# Reading an antibody interface on an ArsR family regulator

The surface this antibody covers is made largely of two helices and the loops beside them. It belongs to an ArsR family transcriptional regulator from Pseudomonadota, and the binder is an Fv, a pair of heavy-chain and light-chain variable domains.

Target sequence: MKNIENLYKSASKAETKLKSLANSNRLMLLCLLQDAPKDVSSLVTASGLSQSVVSQHLAKLKEADVVTADKEGKSIIYKITDPVTLSILSSLYLAYCYPN

Starting design: VH: QVQLVQSGAEVKKPGASVKVSCKASGYNDDYYSISWVRQAPGQGIEWMGWILPFSGLPNYAQKVQGRVTMTTDRSTSTAYMDLRSLRSDDTAVYYCARMPAPGQDERRGYGGMDVWGQGTTVTVSS VL: DVVMTQSPLSLPVTLGQPASISCRSSQSLDRPFTGNSLNWFQQRPGQSPRRLIYKTSNLASGVPDRFSGSGSGTDFTLKISRVEAEDVGFYYCMQQNLRSSTFGGGTKVEIK

Backbone model:
């Protein structure tokens, strides 16, 4: 494959990933998931967002392969499972969240 | 079998540098960080920093910031800690340990440094 | 930065008797969703540290159930219900969060 074609394909993948993260509510939910995997009710309680808003953003994150949802007993547990996203969030957390 | 194997003992003079390696095997390191700690003779454990092997993103303890560089080679699953401008009080056993990357702790899973390397003795003397 | 203070520094015990080690943090570890966790490690003479307890009270795999952990806020405790000869060594608490890890100063457990 030509070098320039590979660069455009990589840039498109990166754009899709960054767009999936570019929302303050989704970033807040991801920040909460950096603590530990959580179900929807825990995210609602911690975020103060409505259950419908939390569910909609989790669906977008799942569609973008940023999180997975797994059954654990009666609950559905969300977890960040994309190594690219883990690295981006760690950078953002160290830059904006931790020093404060 | 999950394992961290470190490089051998080093003897250095003040002002030199040392590079310690930590080879990981038996697990998928995309979802773990490698932490570096040290223990001076007869002393407690001091944290030096961590690195995410997937991206190479490091984070250093303030006490050693400016003198330490942590790197990884993903092709060999090996992490490195390079400590420069050595002083006699850098004499210690250096350990690597893995820990789940942020958000990777299971609800009932493992937290903290669950697997440790065997340690690398670094002696700094004139 | 979180500072961890352990007590006692030295703990001579009699075989078969209970032992208790205290760890205090400079900040509450109860803040949810910061990744804060409190862990306990054992270091036997000449060995690497080994994890005993994670997330305050969870026993690590392969660790005898005579070890237990408890606490909240700033105060944490490791207990050994009946000390055995193999329990000699150093014990460390460690706080970890999303940024860093901080160890207590250590407690030496030895048989009288």
């Amino acid at each position: 494959m030509k070098n320039i074609e590979n660069l455009y394909k990589s840039a498109s993948k990166a754009e899709t990933k960054l767009k999936s993260l570019a929302n303050s509510n989704r970033l807040m939910l991801l920040c909460l998931l950096q603590d530990a995997p959580k179900d929807v009710s825990s995210l609602v309680t911690a975020s103060g967002l409505s259950q419908s808003v939390v569910s909609q953003h989790l669906a977008k994150l799942k569609e973008a392969d940023v999180v997975t949802a797994d059954k654990e007993g009666k609950s559905i547990i969300y977890k960040i499972t994309d190594p690219v996203t883990l690295s981006i969030l760690s950078s953002l957390y160290l830059a904006y969240c931790y020093p404060n | 079998q999950v394992q961290l194997v470190q490089s051998g003992a080093e003897v250095k003079k003040p002002g030199a540098s040392v590079k310690v390696s930590c080879k990981a095997s038996g697990y998928n390191d995309d979802y773990y960080s490698i932490s570096w700690v040290r223990q001076a003779p007869g002393q407690g454990i001091e944290w030096m920093g961590w690195i995410l092997p997937f991206s190479g993103l490091p984070n250093y303890a303030q006490k050693v910031q400016g003198r330490v560089t942590m790197t990884t080679d993903r092709s060999t699953s090996t992490a490195y800690m390079d400590l420069r401008s050595l002083r006699s009080d850098d004499t210690a056993v250096y350990y690597c340990a893995r820990m789940p990357a942020p958000g990777q702790d299971e609800r009932r899973g493992y937290g903290g440094m669950d697997v440790w390397g065997q340690g690398t003795t670094v002696t700094v003397s004139s | 930065d979180v500072v961890m203070t352990q007590s006692p520094l030295s703990l001579p015990v009699t075989l078969g008797q209970p032992a208790s080690i205290s760890c205090r943090s400079s900040q509450s570890l109860d803040r949810p969703f910061t990744g804060n966790s409190l862990n306990w490690f054992q270091q036997r003479p000449g060995q690497s540290p080994r994890r005993l307890i994670y997330k305050t009270s969870n026993l690590a795999s392969g660790v005898p159930d005579r070890f237990s952990g408890s606490g909240s806020g700033t105060d944490f405790t490791l207990k050994i219900s009946r000390v055995e000869a193999e329990d000699v060594g150093f014990y460390y608490c460690m706080q970890q969060n999303l940024r860093s890890s901080t160890f207590g100063g250590g407690t030496k457990v030895e048989i009288k």

Residues are numbered sequentially along each chain, not by an antibody convention. At the start, heavy-chain CDR-H2 lies along the target helix running through P83 to L94, and CDR-L3 meets its far end. CDR-H3 and CDR-L1 reach the other helix, around target L32 to D35.

All structures and binding effects here are computed estimates that only experiments could confirm. Each round is compared with the working design, the best one so far.

## Round 1: heavy-chain L57I + light-chain R99N

Heavy-chain L57 in CDR-H2 rests against target S90, and light-chain R99 in CDR-L3 against target L94 and Y98. Is L57I + R99N an upgrade?

No, it is predicted to be a large downgrade, with no reliable bound structure. Asparagine may lack arginine's reach, or isoleucine's branching may fit poorly, but the pair cannot separate these explanations. The starting design stays.

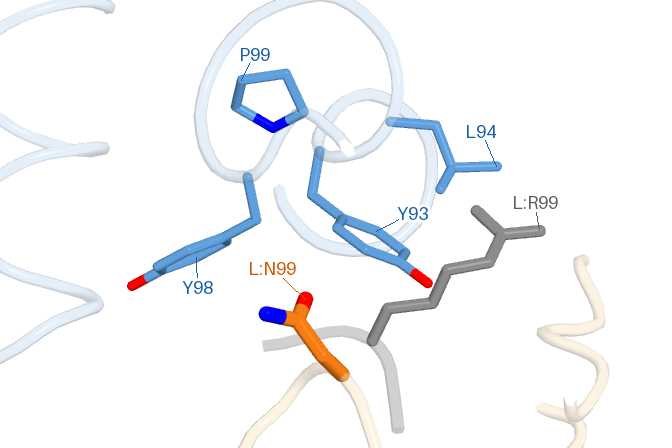
Light-chain R99N near target Y93, L94, Y98 and P99, with the old side chain gray, the new one orange and target residues blue. These views use one predicted model apiece and draw its polar contacts as dashes; the description keeps to bonds found in a majority of the models.

## Round 2: heavy-chain E106D

Heavy-chain E106 in CDR-H3 forms a salt bridge with target K79. Is shortening it with E106D worth it?

Not for binding, where little change is expected. Aspartate keeps the charge but only grazes K79, which suggests that the salt bridge contributes little. E106 stays.

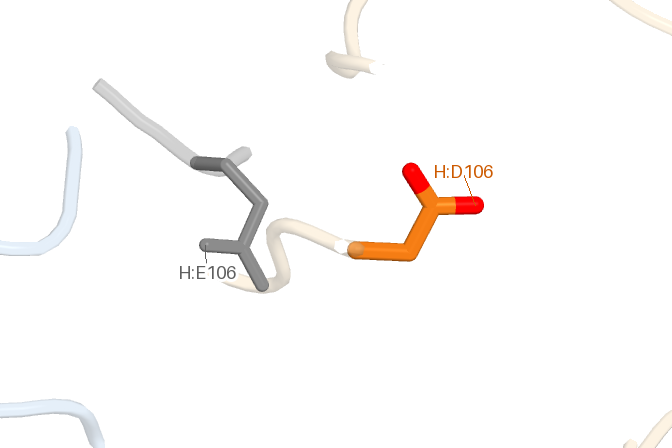
Heavy-chain E106D, with the old binder laid onto the new pose and no target residue close enough to draw.

## Round 3: light-chain G35L

Light-chain G35 in CDR-L1 hydrogen-bonds through its backbone to target D35. True or false: G35L would outperform the working design?

True, it is predicted to bind better. Leucine lies against target Q34, D35 and Y93, probably filling space between the helices that glycine leaves empty. Nearby, light-chain F33 gains contact with target C31, although light-chain L98 loses target Q34. G35L joins the working design.

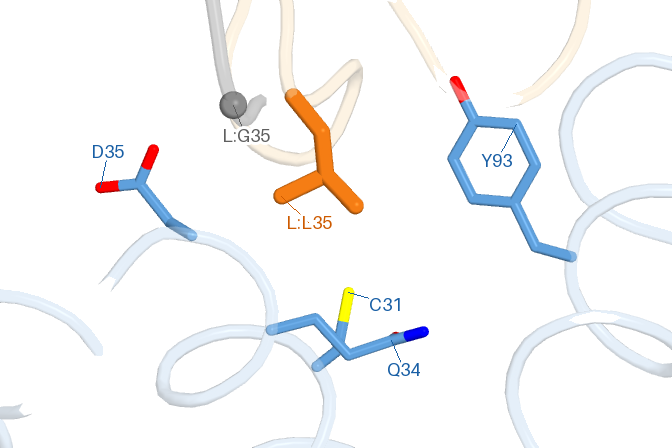
Light-chain G35L among target C31, Q34, D35 and Y93.

## Round 4: light-chain L35R

The new light-chain L35 touches target Q34, D35 and Y93. Does L35R compromise binding?

Yes, predicted binding weakens. Arginine still touches D35 and hydrogen-bonds to target Y93 and the backbone of C31, but it gives up Q34, and neighboring hydrogen bonds rearrange. These polar contacts apparently do not repay the loss of leucine's nonpolar fit, so L35 stays.

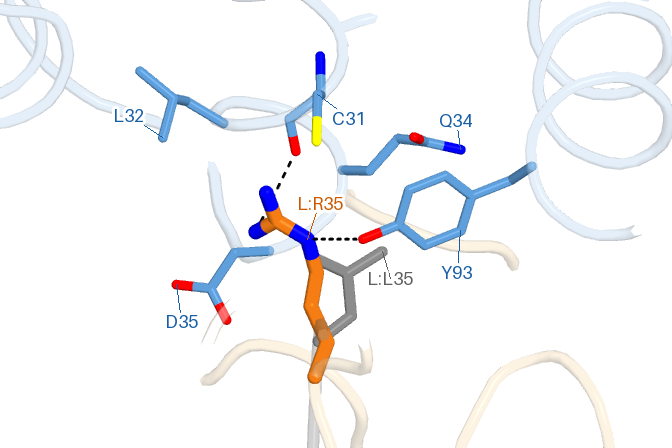
Light-chain L35R near target C31, L32, Q34, D35 and Y93.

## Round 5: light-chain L98T

Light-chain L98 in CDR-L3 leans on target Y93. Does L98T make the binder stick better?

No, predicted binding is far worse, and the complex has no dependable pose. Threonine is smaller and more polar, so it probably covers the tyrosine ring poorly. The mutation is dropped.

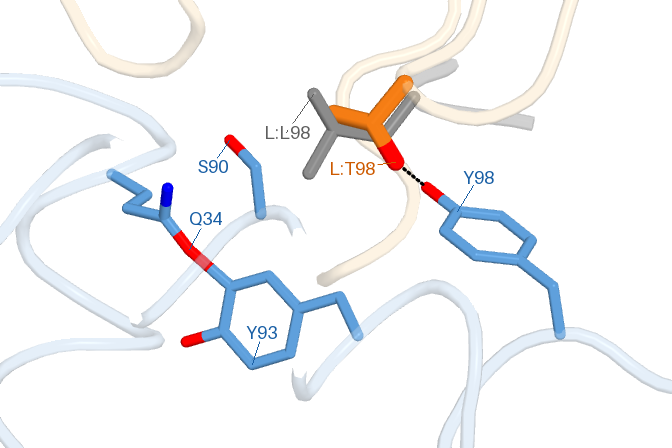
Light-chain L98T near target Q34, S90, Y93 and Y98.

## Round 6: heavy-chain G103F + M113K

In CDR-H3, heavy-chain G103 makes a backbone-to-backbone hydrogen bond with target Q34, while heavy-chain M113 has no lasting target contact. Is G103F + M113K an upgrade?

No, a steep downgrade is predicted, and the binder's placement becomes uncertain. Phenylalanine may crowd a close backbone approach, or lysine may unsettle the base of the loop. Either could be responsible, and neither is kept.

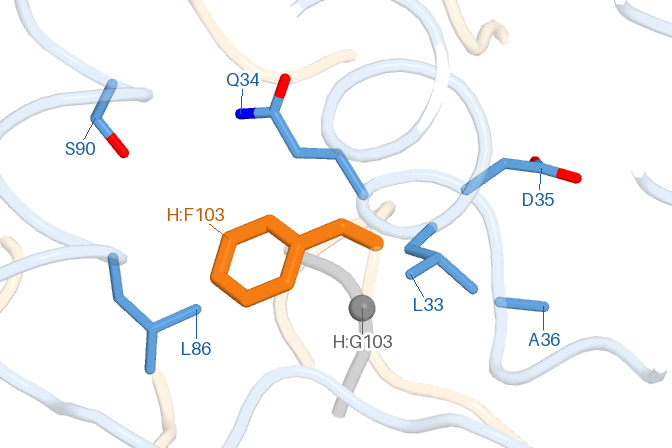
Heavy-chain G103F laid onto the earlier design's pose, near target L33, Q34, D35 and L86.

## Round 7: heavy-chain L52P

Heavy-chain L52 in CDR-H2 only brushes target S87 and S90. Is L52P worth making?

Probably not: binding is predicted to fall sharply, with no convincing pose. Proline restricts the backbone and removes leucine's bulk, which may deform a loop whose other residues hold the helix. L52 stays.

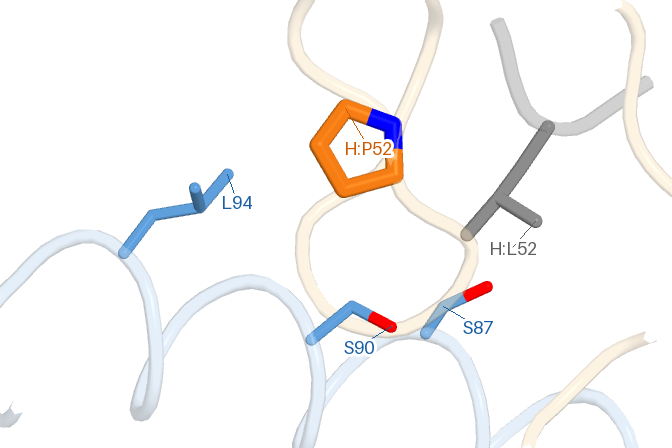
Heavy-chain L52P laid onto the earlier design's pose, near target S87, S90 and L94.

## Round 8: heavy-chain L57Y + light-chain R99I

Heavy-chain L57 now skims target S87, S90 and S91. Light-chain R99 lies against target L94, Y98 and P99 and hydrogen-bonds to the backbones of L94 and Y98. True or false: L57Y + R99I would outperform the working design?

False, it is predicted to underperform badly and yields no trustworthy complex. Isoleucine cannot make arginine's side-chain hydrogen bonds, and tyrosine may be too bulky beside the helix. The blame cannot be divided, and both are discarded.

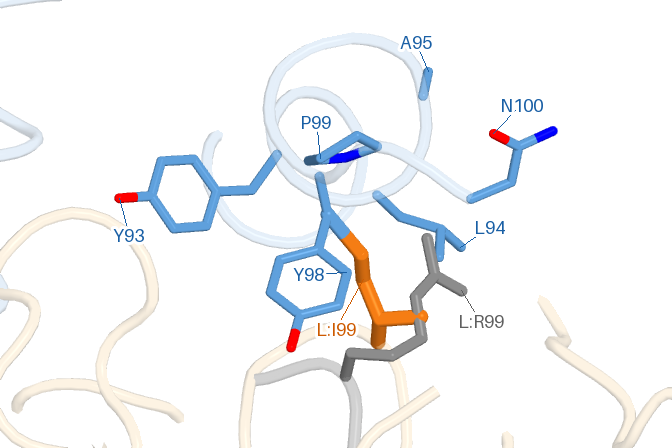
Light-chain R99I near target Y93, L94, Y98 and P99.

## Round 9: heavy-chain A101L + light-chain L98I

Heavy-chain A101 in CDR-H3 hardly reaches target L86, and light-chain L98 rests on target Y93. Does A101L + L98I compromise binding?

It doesn't; predicted binding strengthens. Heavy-chain L101 settles against L86. Light-chain I98 touches target S90, Y93, L94 and Y98, and its backbone hydrogen-bonds to Y98. Fuller nonpolar contact along the helix is a plausible reason, though neither mutation can be credited alone. Both are carried forward.

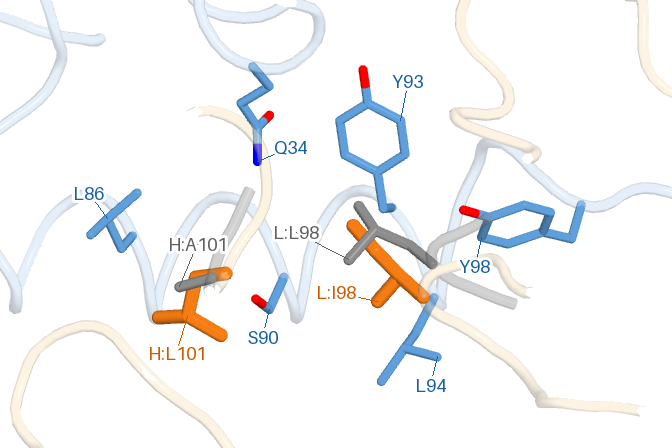
Light-chain L98I + heavy-chain A101L near target L86, S90, Y93, L94 and Y98.

## Round 10: heavy-chain L52T

Heavy-chain L52 now sits against target S87. Does L52T make the binder stick better?

No, it makes predicted binding much worse. Threonine keeps no stable target contact. Heavy-chain S55 also loses its hydrogen bond to S87, and heavy-chain W50 and N59 let go of target L94. Leucine's nonpolar bulk seems to support the surrounding loop, and it is retained.

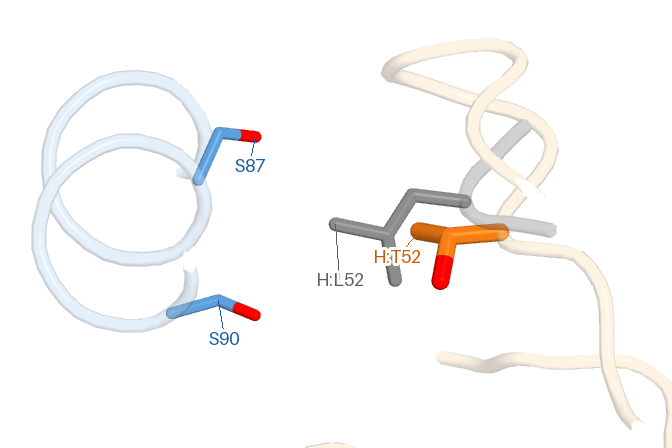
Heavy-chain L52T near target S87 and S90.

## Round 11: heavy-chain L57H

Heavy-chain L57 makes only glancing contact with target S87, S90 and S91. Is L57H an upgrade?

No, it is a major predicted downgrade, with no well-defined pose. Such light contacts do not explain the size of the loss. Since isoleucine and tyrosine also appeared here in poorly faring pairs, leucine's particular shape may matter. L57 stays.

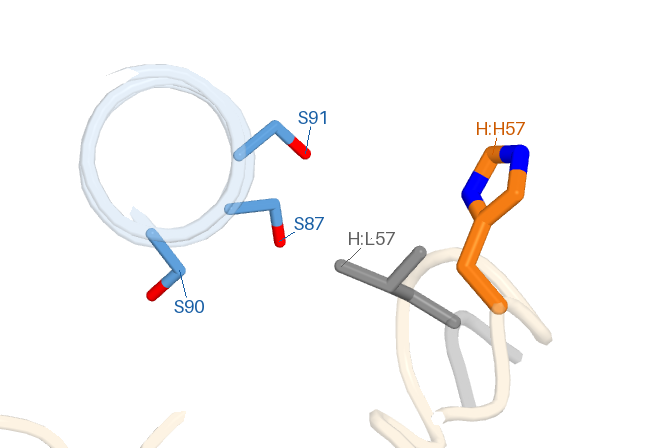
Heavy-chain L57H near target S87, S90 and S91.

## Round 12: light-chain I98Q

Light-chain I98 nestles among target S90, Y93, L94 and Y98. Is I98Q worth trying?

Probably not, as a large drop in binding is predicted and no reliable pose emerges. Glutamine has length but brings a polar amide to a largely nonpolar patch. Together with threonine's result, this suggests that the position needs a hydrophobic side chain. I98 stays.

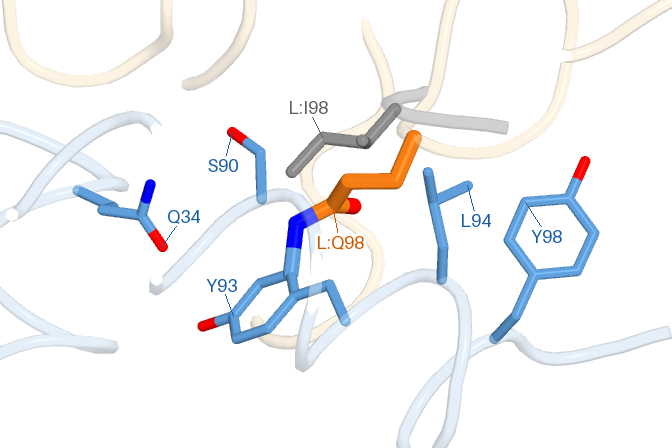
Light-chain I98Q near target S90, Y93, L94 and Y98.

## Round 13: heavy-chain P102L

Heavy-chain P102 in CDR-H3 touches target Q34. True or false: P102L would outperform the working design?

True, the prediction favors it. Leucine keeps Q34 and extends to target I80 and L86, likely covering nonpolar surface beyond proline's reach. Heavy-chain Q104 loses its hydrogen bond to the I80 backbone, while heavy-chain E106 gains one to target S42 and heavy-chain Y110 bonds backbone to backbone with target D35. P102L enters the working design.

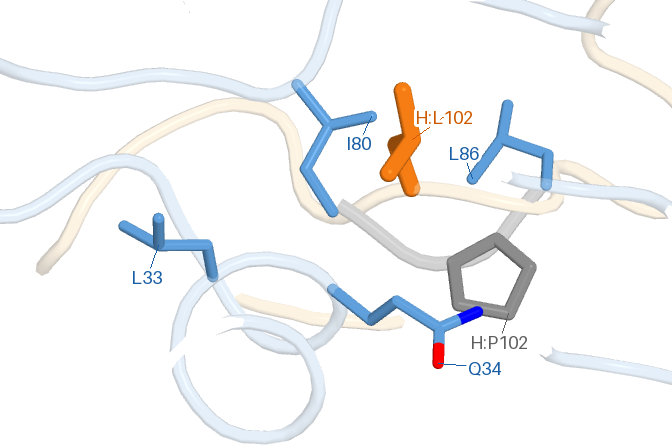
Heavy-chain P102L among target L33, Q34, I80 and L86.

## Round 14: heavy-chain D30V

Heavy-chain D30 in CDR-H1 lies against target P83. Does D30V compromise binding?

Yes, modelled binding declines. Valine still touches P83, but neighboring heavy-chain Y31 no longer does. The branched side chain may shift the loop, so that a more hydrophobic residue ends up costing contact. D30 stays.

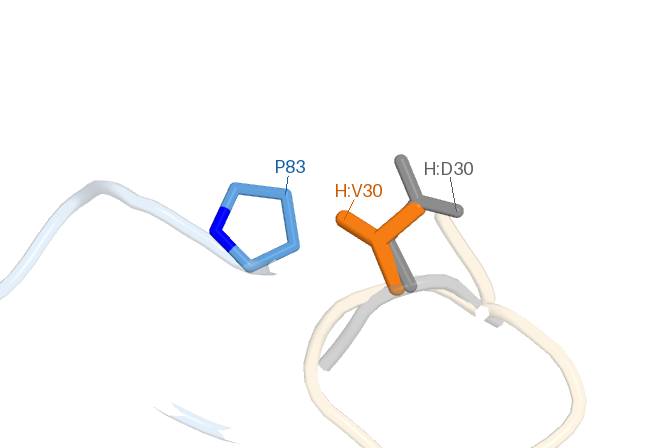
Heavy-chain D30V beside target P83.

## Round 15: heavy-chain L52I

Heavy-chain L52 still rests on target S87. Does L52I make the binder stick better?

No, predicted binding stays roughly where it was. Isoleucine only grazes target S87 and S90, and heavy-chain E106 trades its bond to target S42 for a spot near the like-charged target E72. Unlike proline or threonine, isoleucine preserves leucine's nonpolar bulk, which may be enough to support the loop. The working design keeps L52.

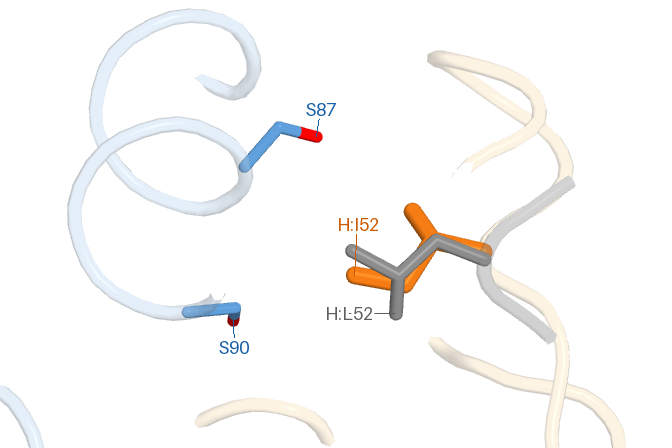
Heavy-chain L52I near target S87 and S90.

## Round 16: heavy-chain L52T + light-chain T34Y

Heavy-chain L52 touches target S87, and in the current model light-chain T34 in CDR-L1 hydrogen-bonds through its backbone to target Y93. Is L52T + T34Y an upgrade?

No, the predicted downgrade is large. Neither new residue holds a steady target contact. Heavy-chain S55 loses its bond to S87, and heavy-chain L57 leaves target S90 and S91. L52T alone was already very damaging in round 10, so it could account for this result, leaving T34Y's own effect unknown. Neither is kept.

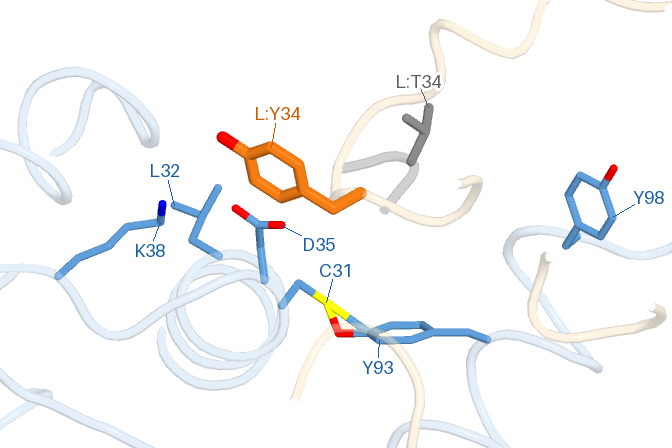
Light-chain T34Y near target C31, L32, D35, Y93 and Y98.

## The final design

The best design overall comes from round 13 and carries light-chain G35L + L98I and heavy-chain A101L + P102L. It is predicted to bind far better than the start, with a confidently modelled interface.

Final design: VH: QVQLVQSGAEVKKPGASVKVSCKASGYNDDYYSISWVRQAPGQGIEWMGWILPFSGLPNYAQKVQGRVTMTTDRSTSTAYMDLRSLRSDDTAVYYCARMPLLGQDERRGYGGMDVWGQGTTVTVSS VL: DVVMTQSPLSLPVTLGQPASISCRSSQSLDRPFTLNSLNWFQQRPGQSPRRLIYKTSNLASGVPDRFSGSGSGTDFTLKISRVEAEDVGFYYCMQQNIRSSTFGGGTKVEIK

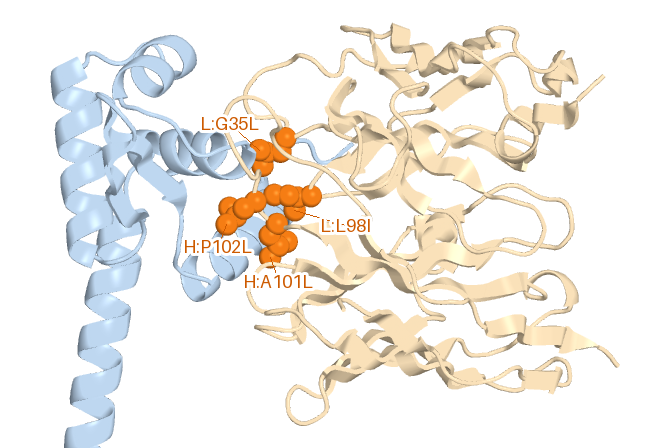
The whole final complex, with the target pale blue, the binder pale orange and side chains that differ from the start as orange spheres.

## What this target wants from a binder

The predictions favor aliphatic side chains on two patches. Around target Y93, they favor leucine at light-chain 35, which also reaches target C31, Q34 and D35, and isoleucine or leucine at light-chain 98. Around target I80 and L86, they favor leucine at heavy-chain 102, alongside L101, which was tested only in a pair.

Along the target helix, they favor leucine or isoleucine at heavy-chain 52 and leucine at 57, with heavy-chain D30 and Y31 against target P83. Heavy-chain G103 and light-chain R99 hydrogen-bond to the target's backbone and look worth preserving, although neither was mutated alone. Heavy-chain 106 appears to tolerate either acidic residue.

The changes to avoid, by these predictions, are arginine at light-chain 35, polar residues at light-chain 98, proline or threonine at heavy-chain 52, histidine at heavy-chain 57 and valine at heavy-chain 30. Added hydrophobicity seems to pay where it reaches uncovered target surface without displacing a neighbor.